# Minibinder replacements against a Corynebacterium DUF3558 domain-containing protein

Target sequence: MARFQFWGVVVGAAFVLSGCGVLEGPPAPDVGESDDAGSAAEGPAQPAAAEPAAFHFDSGDLVLGPFDPEDVKDNLFDPCTEISDAEFAAAGLVKRQEQPGHQIDSSINSCSLDAGATNFSILLVANALDKNAIESGSPVFDFEVSELPQAFAFGSPVDSISMCDVAVETRRGTVSASVSTVRSTDAVSELCPTAANVIISLFAL

Starting binder: DLEEEKEIVKKMYEKLEEALKKVDSSDGGFKKKIKKIMKYLKELLDNPDEASLQDAEYLWGKFNYYYMQFRAENAK

The structures and changes in binding described here were all computed, and none was measured.

## 1. Ile37Ser and Phe63Glu

There was reason to expect that Ile37Ser and Phe63Glu together made binding neither stronger nor weaker. On the binder's second helix, Ile37 had rested against target Ile104, while Phe63, on the third helix, had only grazed target Val158. Neither polar replacement kept a steady contact. The pose shifted and binder Trp60 reached target Val182, which may have offset the losses. The starting sequence remained the working design.

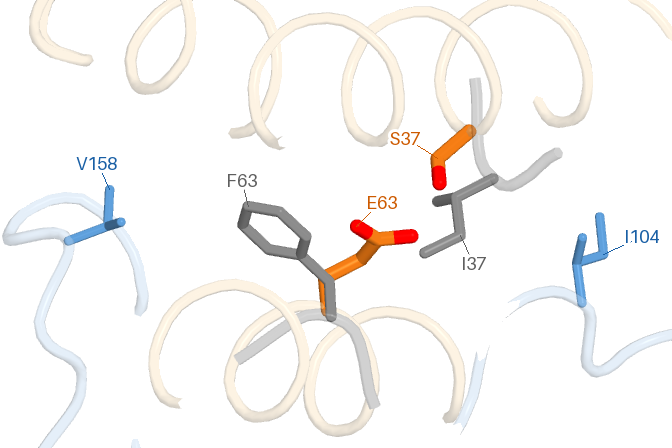
Ile37Ser and Phe63Glu with target Ile104 and Val158, showing old side chains in gray, new ones in orange and target residues in blue. Throughout, dashed lines are the polar contacts of just the one model drawn; only those that persist from model to model count as bonds in the text.

## 2. Ala51Asp

Once Ala51Asp was introduced, binding was expected to increase relative to the working design. Both alanine and aspartate at this third-helix position made only marginal contact with target Arg96, so the contacts did not explain the gain. A negative charge near the arginine may have helped through longer-range attraction. This mutant became the working design.

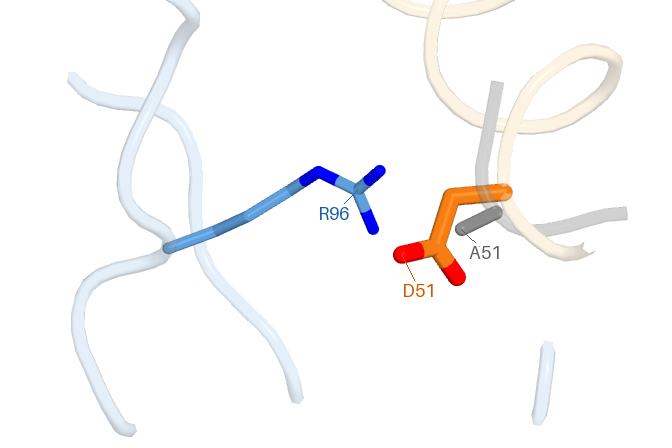
Ala51Asp beside target Arg96, with the old binder laid onto the new pose.

## 3. Lys36Asn

With Lys36Asn in place, the binder matched the working design in predicted binding. Lys36, on the second helix, had hydrogen-bonded to the backbone of target Gln103 and lain against Ile104. The shorter asparagine simply rested against Gln103, while binder Gln69 gained contact with target Ile108. The lysine's hydrogen bond appeared dispensable, but the replacement was not kept.

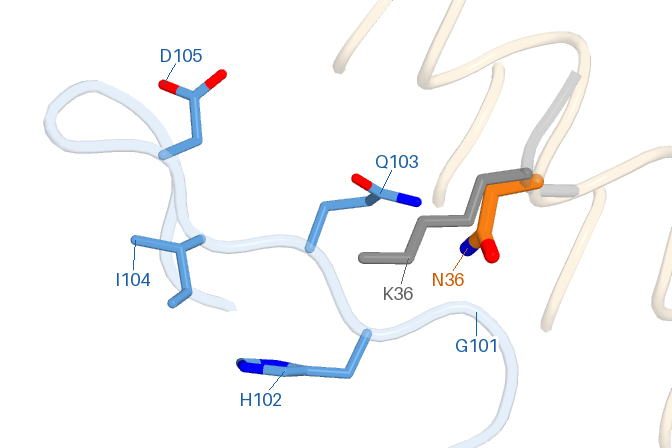
Lys36Asn with the target loop from Gly101 to Asp105.

## 4. Tyr67Gln

Swapping in Tyr67Gln left a weaker predicted binder. The ring of Tyr67, on the third helix, had covered target Pro157 and Val158, whereas glutamine hardly reached either. This nonpolar stretch of loop probably favored a broad ring over a narrow, polar side chain. Tyr67 was retained.

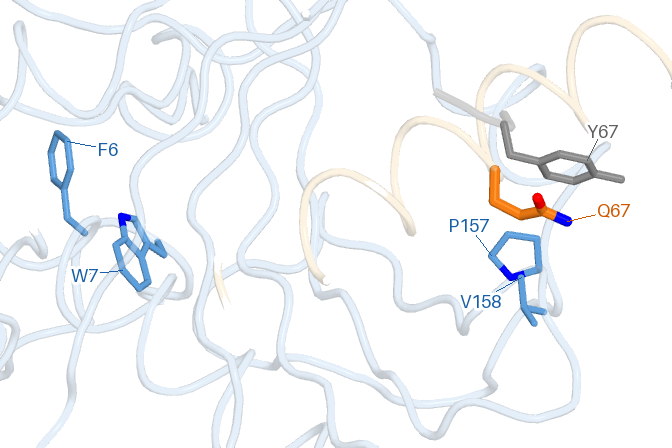
Tyr67Gln with target residues including Pro157 and Val158.

## 5. Gly61Met

The Gly61Met mutant was compared with the working design, and its predicted binding was judged better. Gly61, in the middle of the third helix, had only brushed target Leu123. Methionine extended across the target's strands to Ser121, Leu123, Met163, Ser178 and Ser180. Its flexible, nonpolar side chain probably filled space that glycine had left empty, and methionine also favors a helix more than glycine does. The replacement was carried forward.

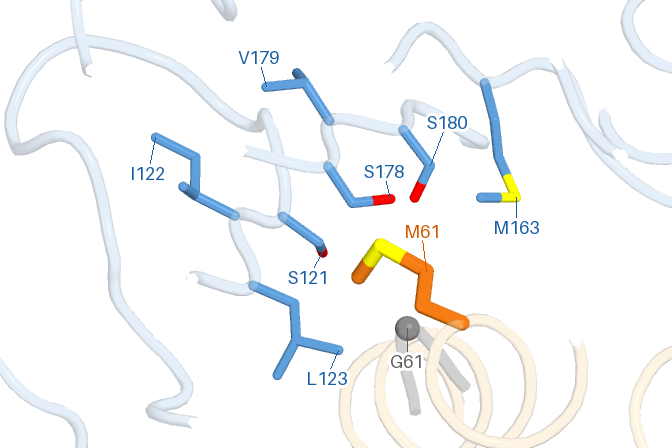
Gly61Met with target residues including Ser121, Leu123, Met163, Ser178 and Ser180.

## 6. Gln54Lys and Met68Leu

There was reason to expect that Gln54Lys and Met68Leu, both on the third helix, together made binding stronger. Gln54 had hydrogen-bonded to target Arg96, Asp114 and Ser121. Lysine lay along Arg96, kept the bond to Ser121, formed a salt bridge with Asp114 and bonded to the backbone of Asn119 and Phe120. Met68 had contacted target Ile134, Phe154 and Pro157, while leucine sat against Gly137 and Pro157.

Elsewhere, binder Asp51 formed a salt bridge with target Arg96 and binder Tyr40 engaged target Gly101 and His102, although contacts with target Pro100 were lost. The new charge pairs offered a plausible explanation, but neither replacement could be credited alone. Both entered the working design.

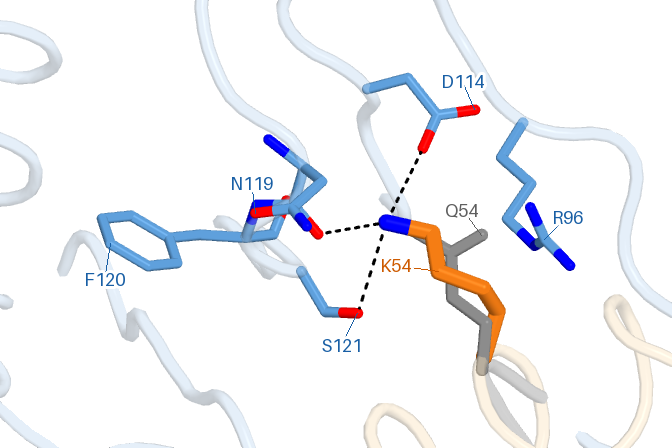
Gln54Lys with target Arg96, Asp114, Asn119, Phe120 and Ser121.

## 7. Tyr58Glu

Once Tyr58Glu was introduced, binding was expected to stay level with the working design. Tyr58, on the third helix, had lain against target Arg96, Ser112 and Ser121 through Leu123, hydrogen-bonding to Asp114 and the Leu113 backbone. Glutamate covered less surface but still touched Leu123, and it made a salt bridge with Arg96 and a hydrogen bond to Ser112. Charge pairing may have compensated for the missing ring. Tyr58 stayed.

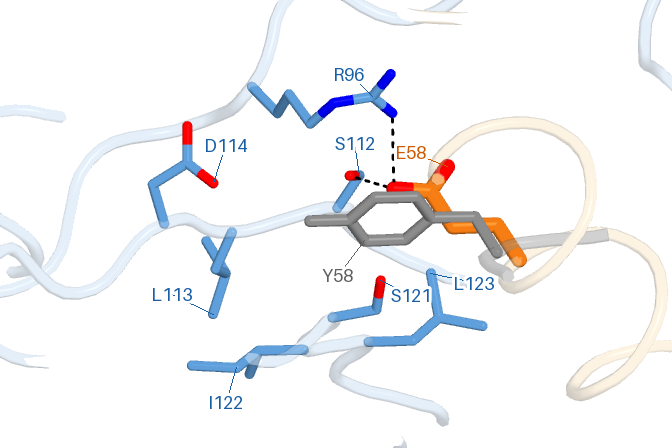
Tyr58Glu with target residues including Arg96, Ser112, Asp114 and Leu123.

## 8. Ile37Glu

With Ile37Glu in place, the binder was predicted to underperform the working design. Glutamate still contacted target Ile104, as isoleucine had, but binder Lys33 and Tyr40 lost their hold on that residue, and Tyr40 lost its bond to the target's Gly101 backbone. New contacts from the first helix did not make up the difference. Since serine had been tolerated here in the first mutant, the cost may have come from placing a charge against Ile104 more than from removing isoleucine. The replacement was dropped.

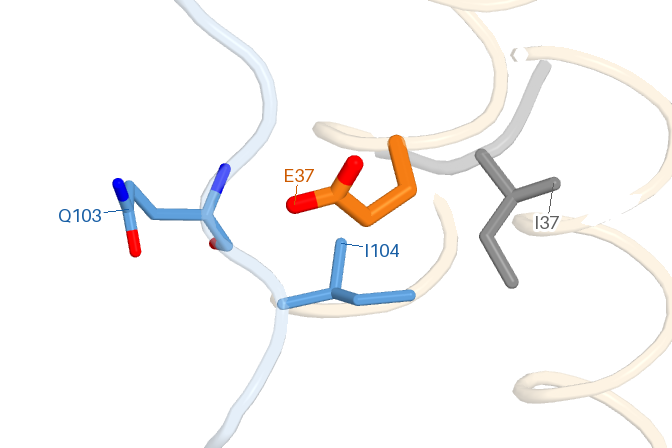
Ile37Glu with target Gln103 and Ile104.

## 9. Arg71Lys

Swapping in Arg71Lys left predicted binding much like that of the working design. Arg71, near the end of the third helix, had only skimmed target Ser136 and Gly137. Lysine hydrogen-bonded to the Gly137 backbone, but binder Asp51 lost its salt bridge to target Arg96, and binder Asp55 came close to the like-charged target Glu98. These changes may have cancelled out. Arg71 was kept.

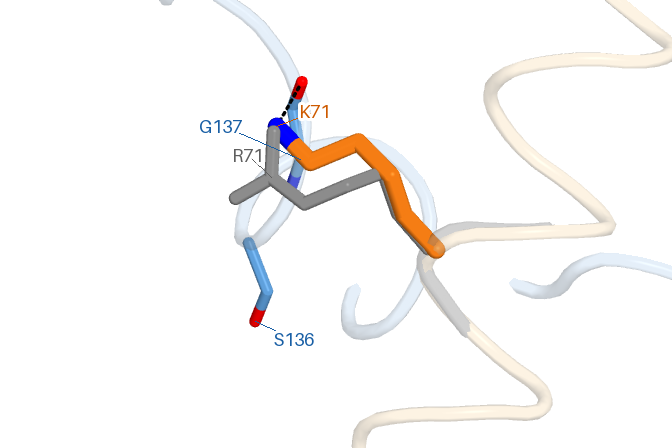
Arg71Lys with target Ser136 and Gly137.

## 10. Glu57Asp and Tyr58Phe

The mutant carrying Glu57Asp and Tyr58Phe was judged equivalent to the working design in predicted binding. Asp57 preserved the glutamate's hydrogen bonds to target Ser121 and the Val182 backbone, and also touched Ser180 and Thr181. Phe58 covered the same surface as tyrosine but, lacking the hydroxyl, made no bonds to target Leu113 or Asp114. As with Tyr58Glu, those bonds appeared not to be essential. Neither replacement was adopted.

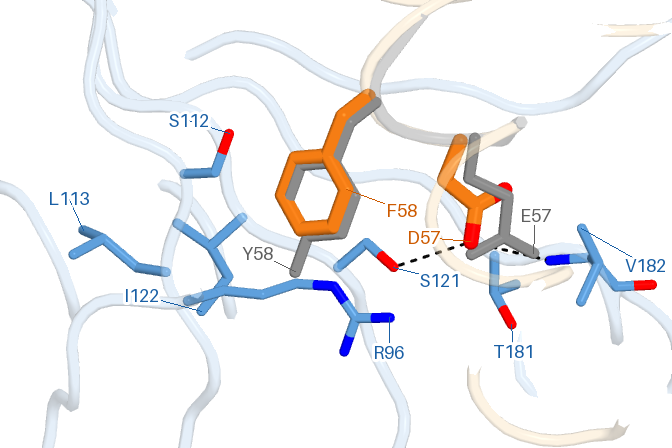
Glu57Asp and Tyr58Phe with target residues including Arg96, Ser121, Thr181 and Val182.

## 11. Ala72Val

There was reason to expect that Ala72Val made binding weaker. Ala72, near the end of the third helix, had sat just within reach of target Leu129 and Ala133, and valine contacted both more fully. However, binder Leu68 traded target Pro157 for Leu129 and Ile134, and binder Met61 lost target Val179. The branched valine, which suits a helix less well than alanine, may have disturbed the seating of its neighbors. Ala72 was retained.

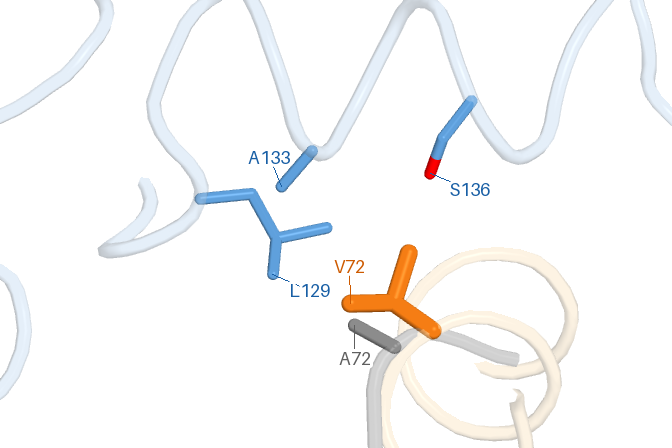
Ala72Val with target Leu129, Ala133 and Ser136.

## 12. Ile8Val and Gln69Arg

Once Ile8Val and Gln69Arg were introduced, binding was expected to decrease relative to the working design. On the first helix, Val8 kept the isoleucine's contact with target Val182 and added Ile161. On the third, Gln69 had hydrogen-bonded to the side chain and backbone of target Ser107 and touched Leu129. Arginine merely lay against Ser107 and brought its positive charge near target Lys73. Lost bonds and repulsion were plausible causes, although the replacements were not tested separately. Both were discarded.

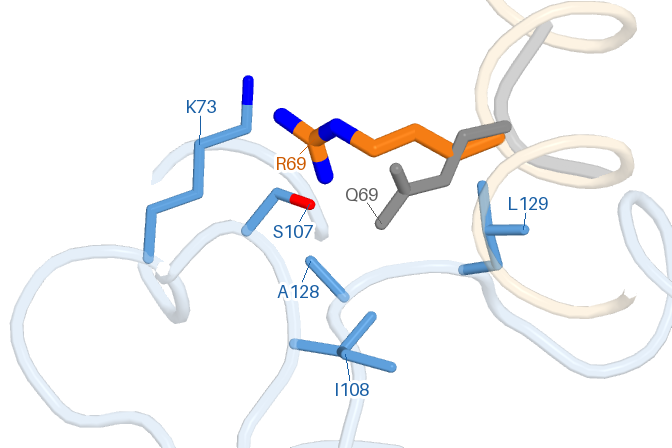
Gln69Arg with target residues including Lys73, Ser107 and Leu129.

## 13. Lys33His

With Lys33His in place, the binder fell short of the working design in predicted binding. Lys33, on the second helix, had lain along target Ile104 and Asp105 and formed a salt bridge with the aspartate. Histidine, shorter and mostly uncharged, scarcely met either residue. The site probably needed the lysine's reach and positive charge, and Lys33 stayed.

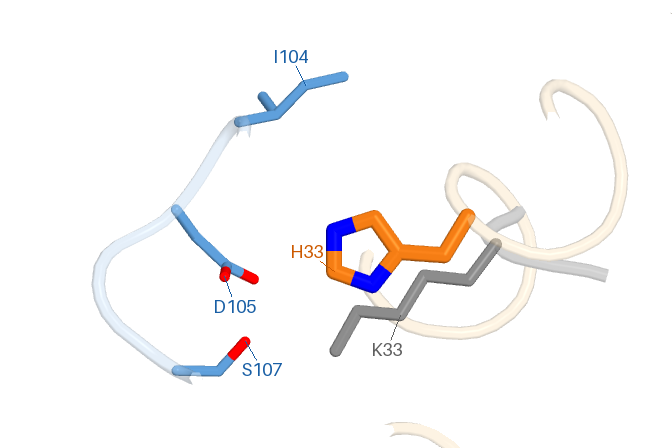
Lys33His with target Ile104, Asp105 and Ser107.

## 14. Met61Phe and Leu68Phe

Swapping in Met61Phe and Leu68Phe left a much weaker predicted binder. Phe61 kept the methionine's contacts and added target Ile122 and Ile161. Phe68 held on to target Pro157 and exchanged Gly137 for Ser138 and Phe154. Meanwhile, the second helix lost contacts with target Gly101 and Ile104, and binder Lys54 approached the like-charged target Arg183. The rigid rings may have been too bulky to let the rest of the binder settle, though their effects could not be separated. Neither was kept.

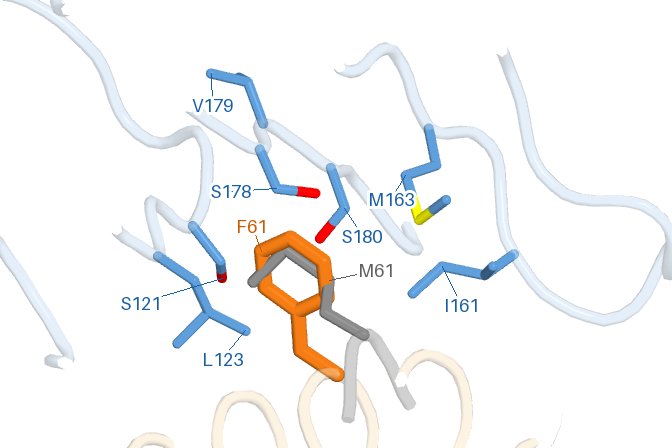
Met61Phe with target residues including Leu123, Ile161, Met163 and Ser178.

## 15. Tyr65Asn

The Tyr65Asn mutant was compared with the working design, and its predicted binding was judged worse. Tyr65, on the third helix, had spanned target Ile108, Val125, Asn127 and Phe154 and hydrogen-bonded to Asp165 and Ser176. Asparagine touched only Ile108 and Val125. It was probably too short to reach the polar partners beyond those nonpolar residues. Tyr65 was retained.

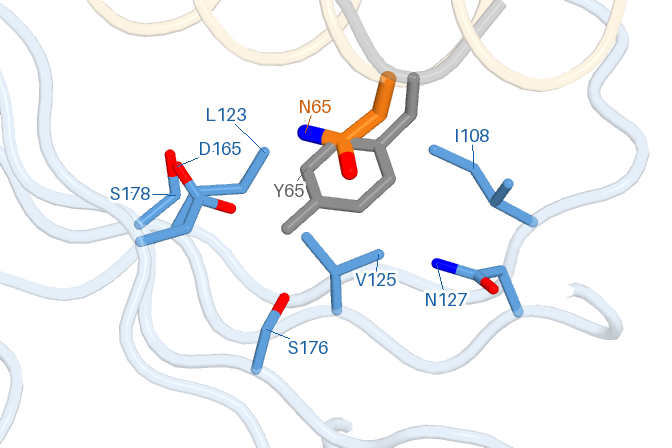
Tyr65Asn with target residues including Ile108, Val125, Asp165 and Ser176.

## 16. Leu68Ile

There was reason to expect that Leu68Ile made binding weaker. Isoleucine kept the leucine's contacts with target Gly137 and Pro157 and added Ser138 and Phe154, so the local contacts did not explain the decline. Farther away, binder Tyr40 let go of target Gly101 and His102, and binder Asp51 lost its salt bridge to target Arg96. Branching close to the backbone may have altered how the third helix sat. Leu68 stayed.

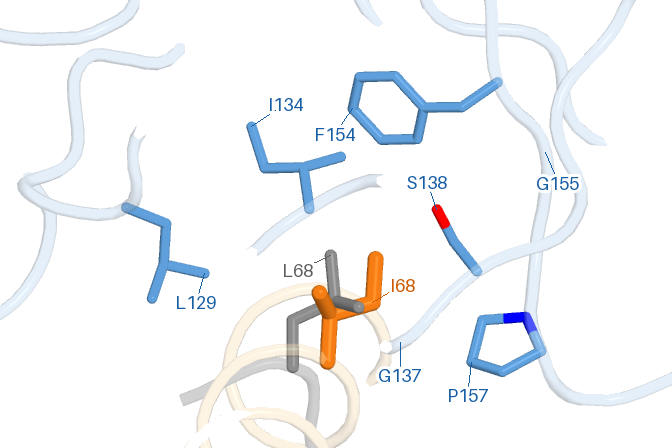
Leu68Ile with target Gly137, Ser138, Phe154 and Pro157 among the residues shown.

## 17. Tyr65His

Once Tyr65His was introduced, binding was expected to stay level with the working design. Histidine gave up much of the tyrosine's contact surface and its bond to target Ser176, but it still touched Val125 and hydrogen-bonded to Asp165. Set beside the asparagine mutant, this suggested that a ring able to reach Asp165 mattered more than broad coverage. The working design was unchanged.

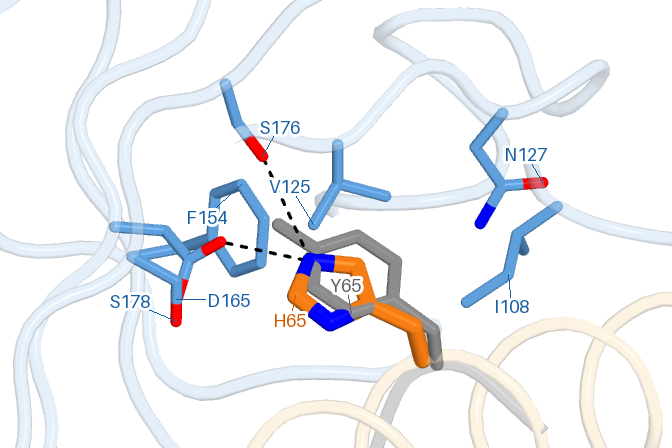
Tyr65His with target residues including Val125, Asp165 and Ser176.

## 18. Tyr40Met and Met61Phe

With Tyr40Met and Met61Phe in place, the binder was predicted to underperform the working design. Met40 still touched target Gly101 and Ile104 but lacked the tyrosine's bond to the Gly101 backbone and its contact with His102. Phe61 added target Ile122 to the methionine's contacts, while the salt bridges from binder Asp51 to target Arg96 and from binder Lys62 to target Glu98 disappeared. Both mutants containing Phe61 had fared poorly, which hinted at crowding, but it was never tested alone. Neither replacement was adopted.

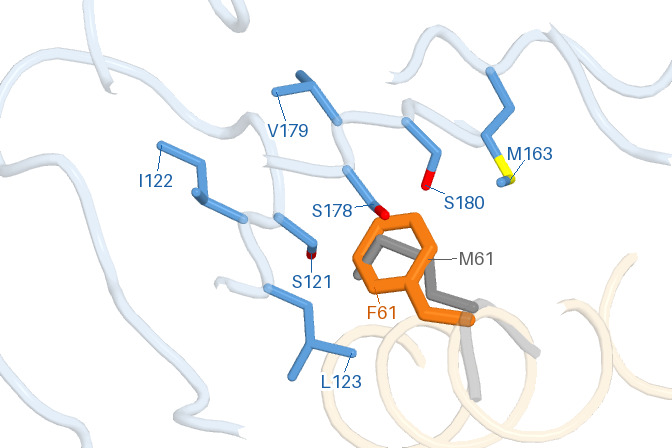
Met61Phe with the target strand residues Ser121 to Leu123, Met163 and Ser178 to Ser180.

## The final design and what the target favored

The best design was mutant 6, carrying Ala51Asp, Gln54Lys, Gly61Met and Met68Leu. Its predicted binding was far better than that of the starting binder, and its interface was modelled with confidence.

Final binder: DLEEEKEIVKKMYEKLEEALKKVDSSDGGFKKKIKKIMKYLKELLDNPDEDSLKDAEYLWMKFNYYYLQFRAENAK

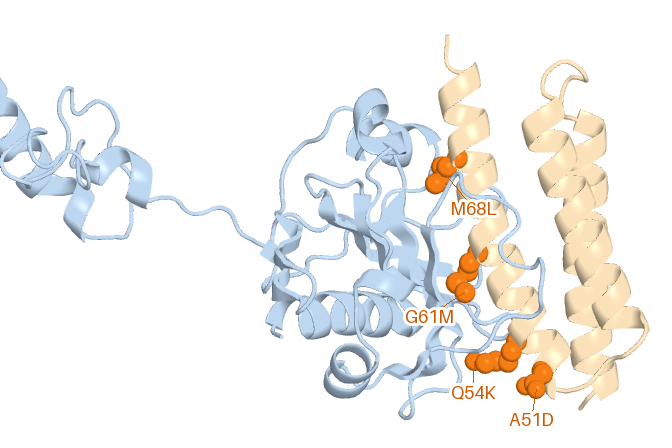
The final complex, with the target in pale blue, the binder in pale orange and side chains that differ from the start as orange spheres.

The predictions favored an interface carried by the binder's third helix. At its center, they favored a flexible, nonpolar methionine at 61 against target Leu123 and Met163, a ring at 65 that could hydrogen-bond to target Asp165, and tyrosine at 67 over target Pro157 and Val158. Near the start of the helix, an acid at 51 suited target Arg96, and lysine at 54, adopted only alongside Leu68, paired with target Asp114. Position 58 accepted either an aromatic ring or an acid. Toward the far end, the better designs had leucine at 68, glutamine at 69 bonded to target Ser107, and a small alanine at 72.

On the second helix, the predictions favored lysine at 33 for target Asp105 and an uncharged residue at 37 beside target Ile104. They disfavored valine at 72, isoleucine at 68 and small polar amides at 65 or 67. On the weaker evidence of paired replacements, they also disfavored phenylalanine at 61 or 68, methionine at 40 and a positive charge at 69. Extra local contact was often accompanied by weaker predicted binding when contacts elsewhere on the interface were lost.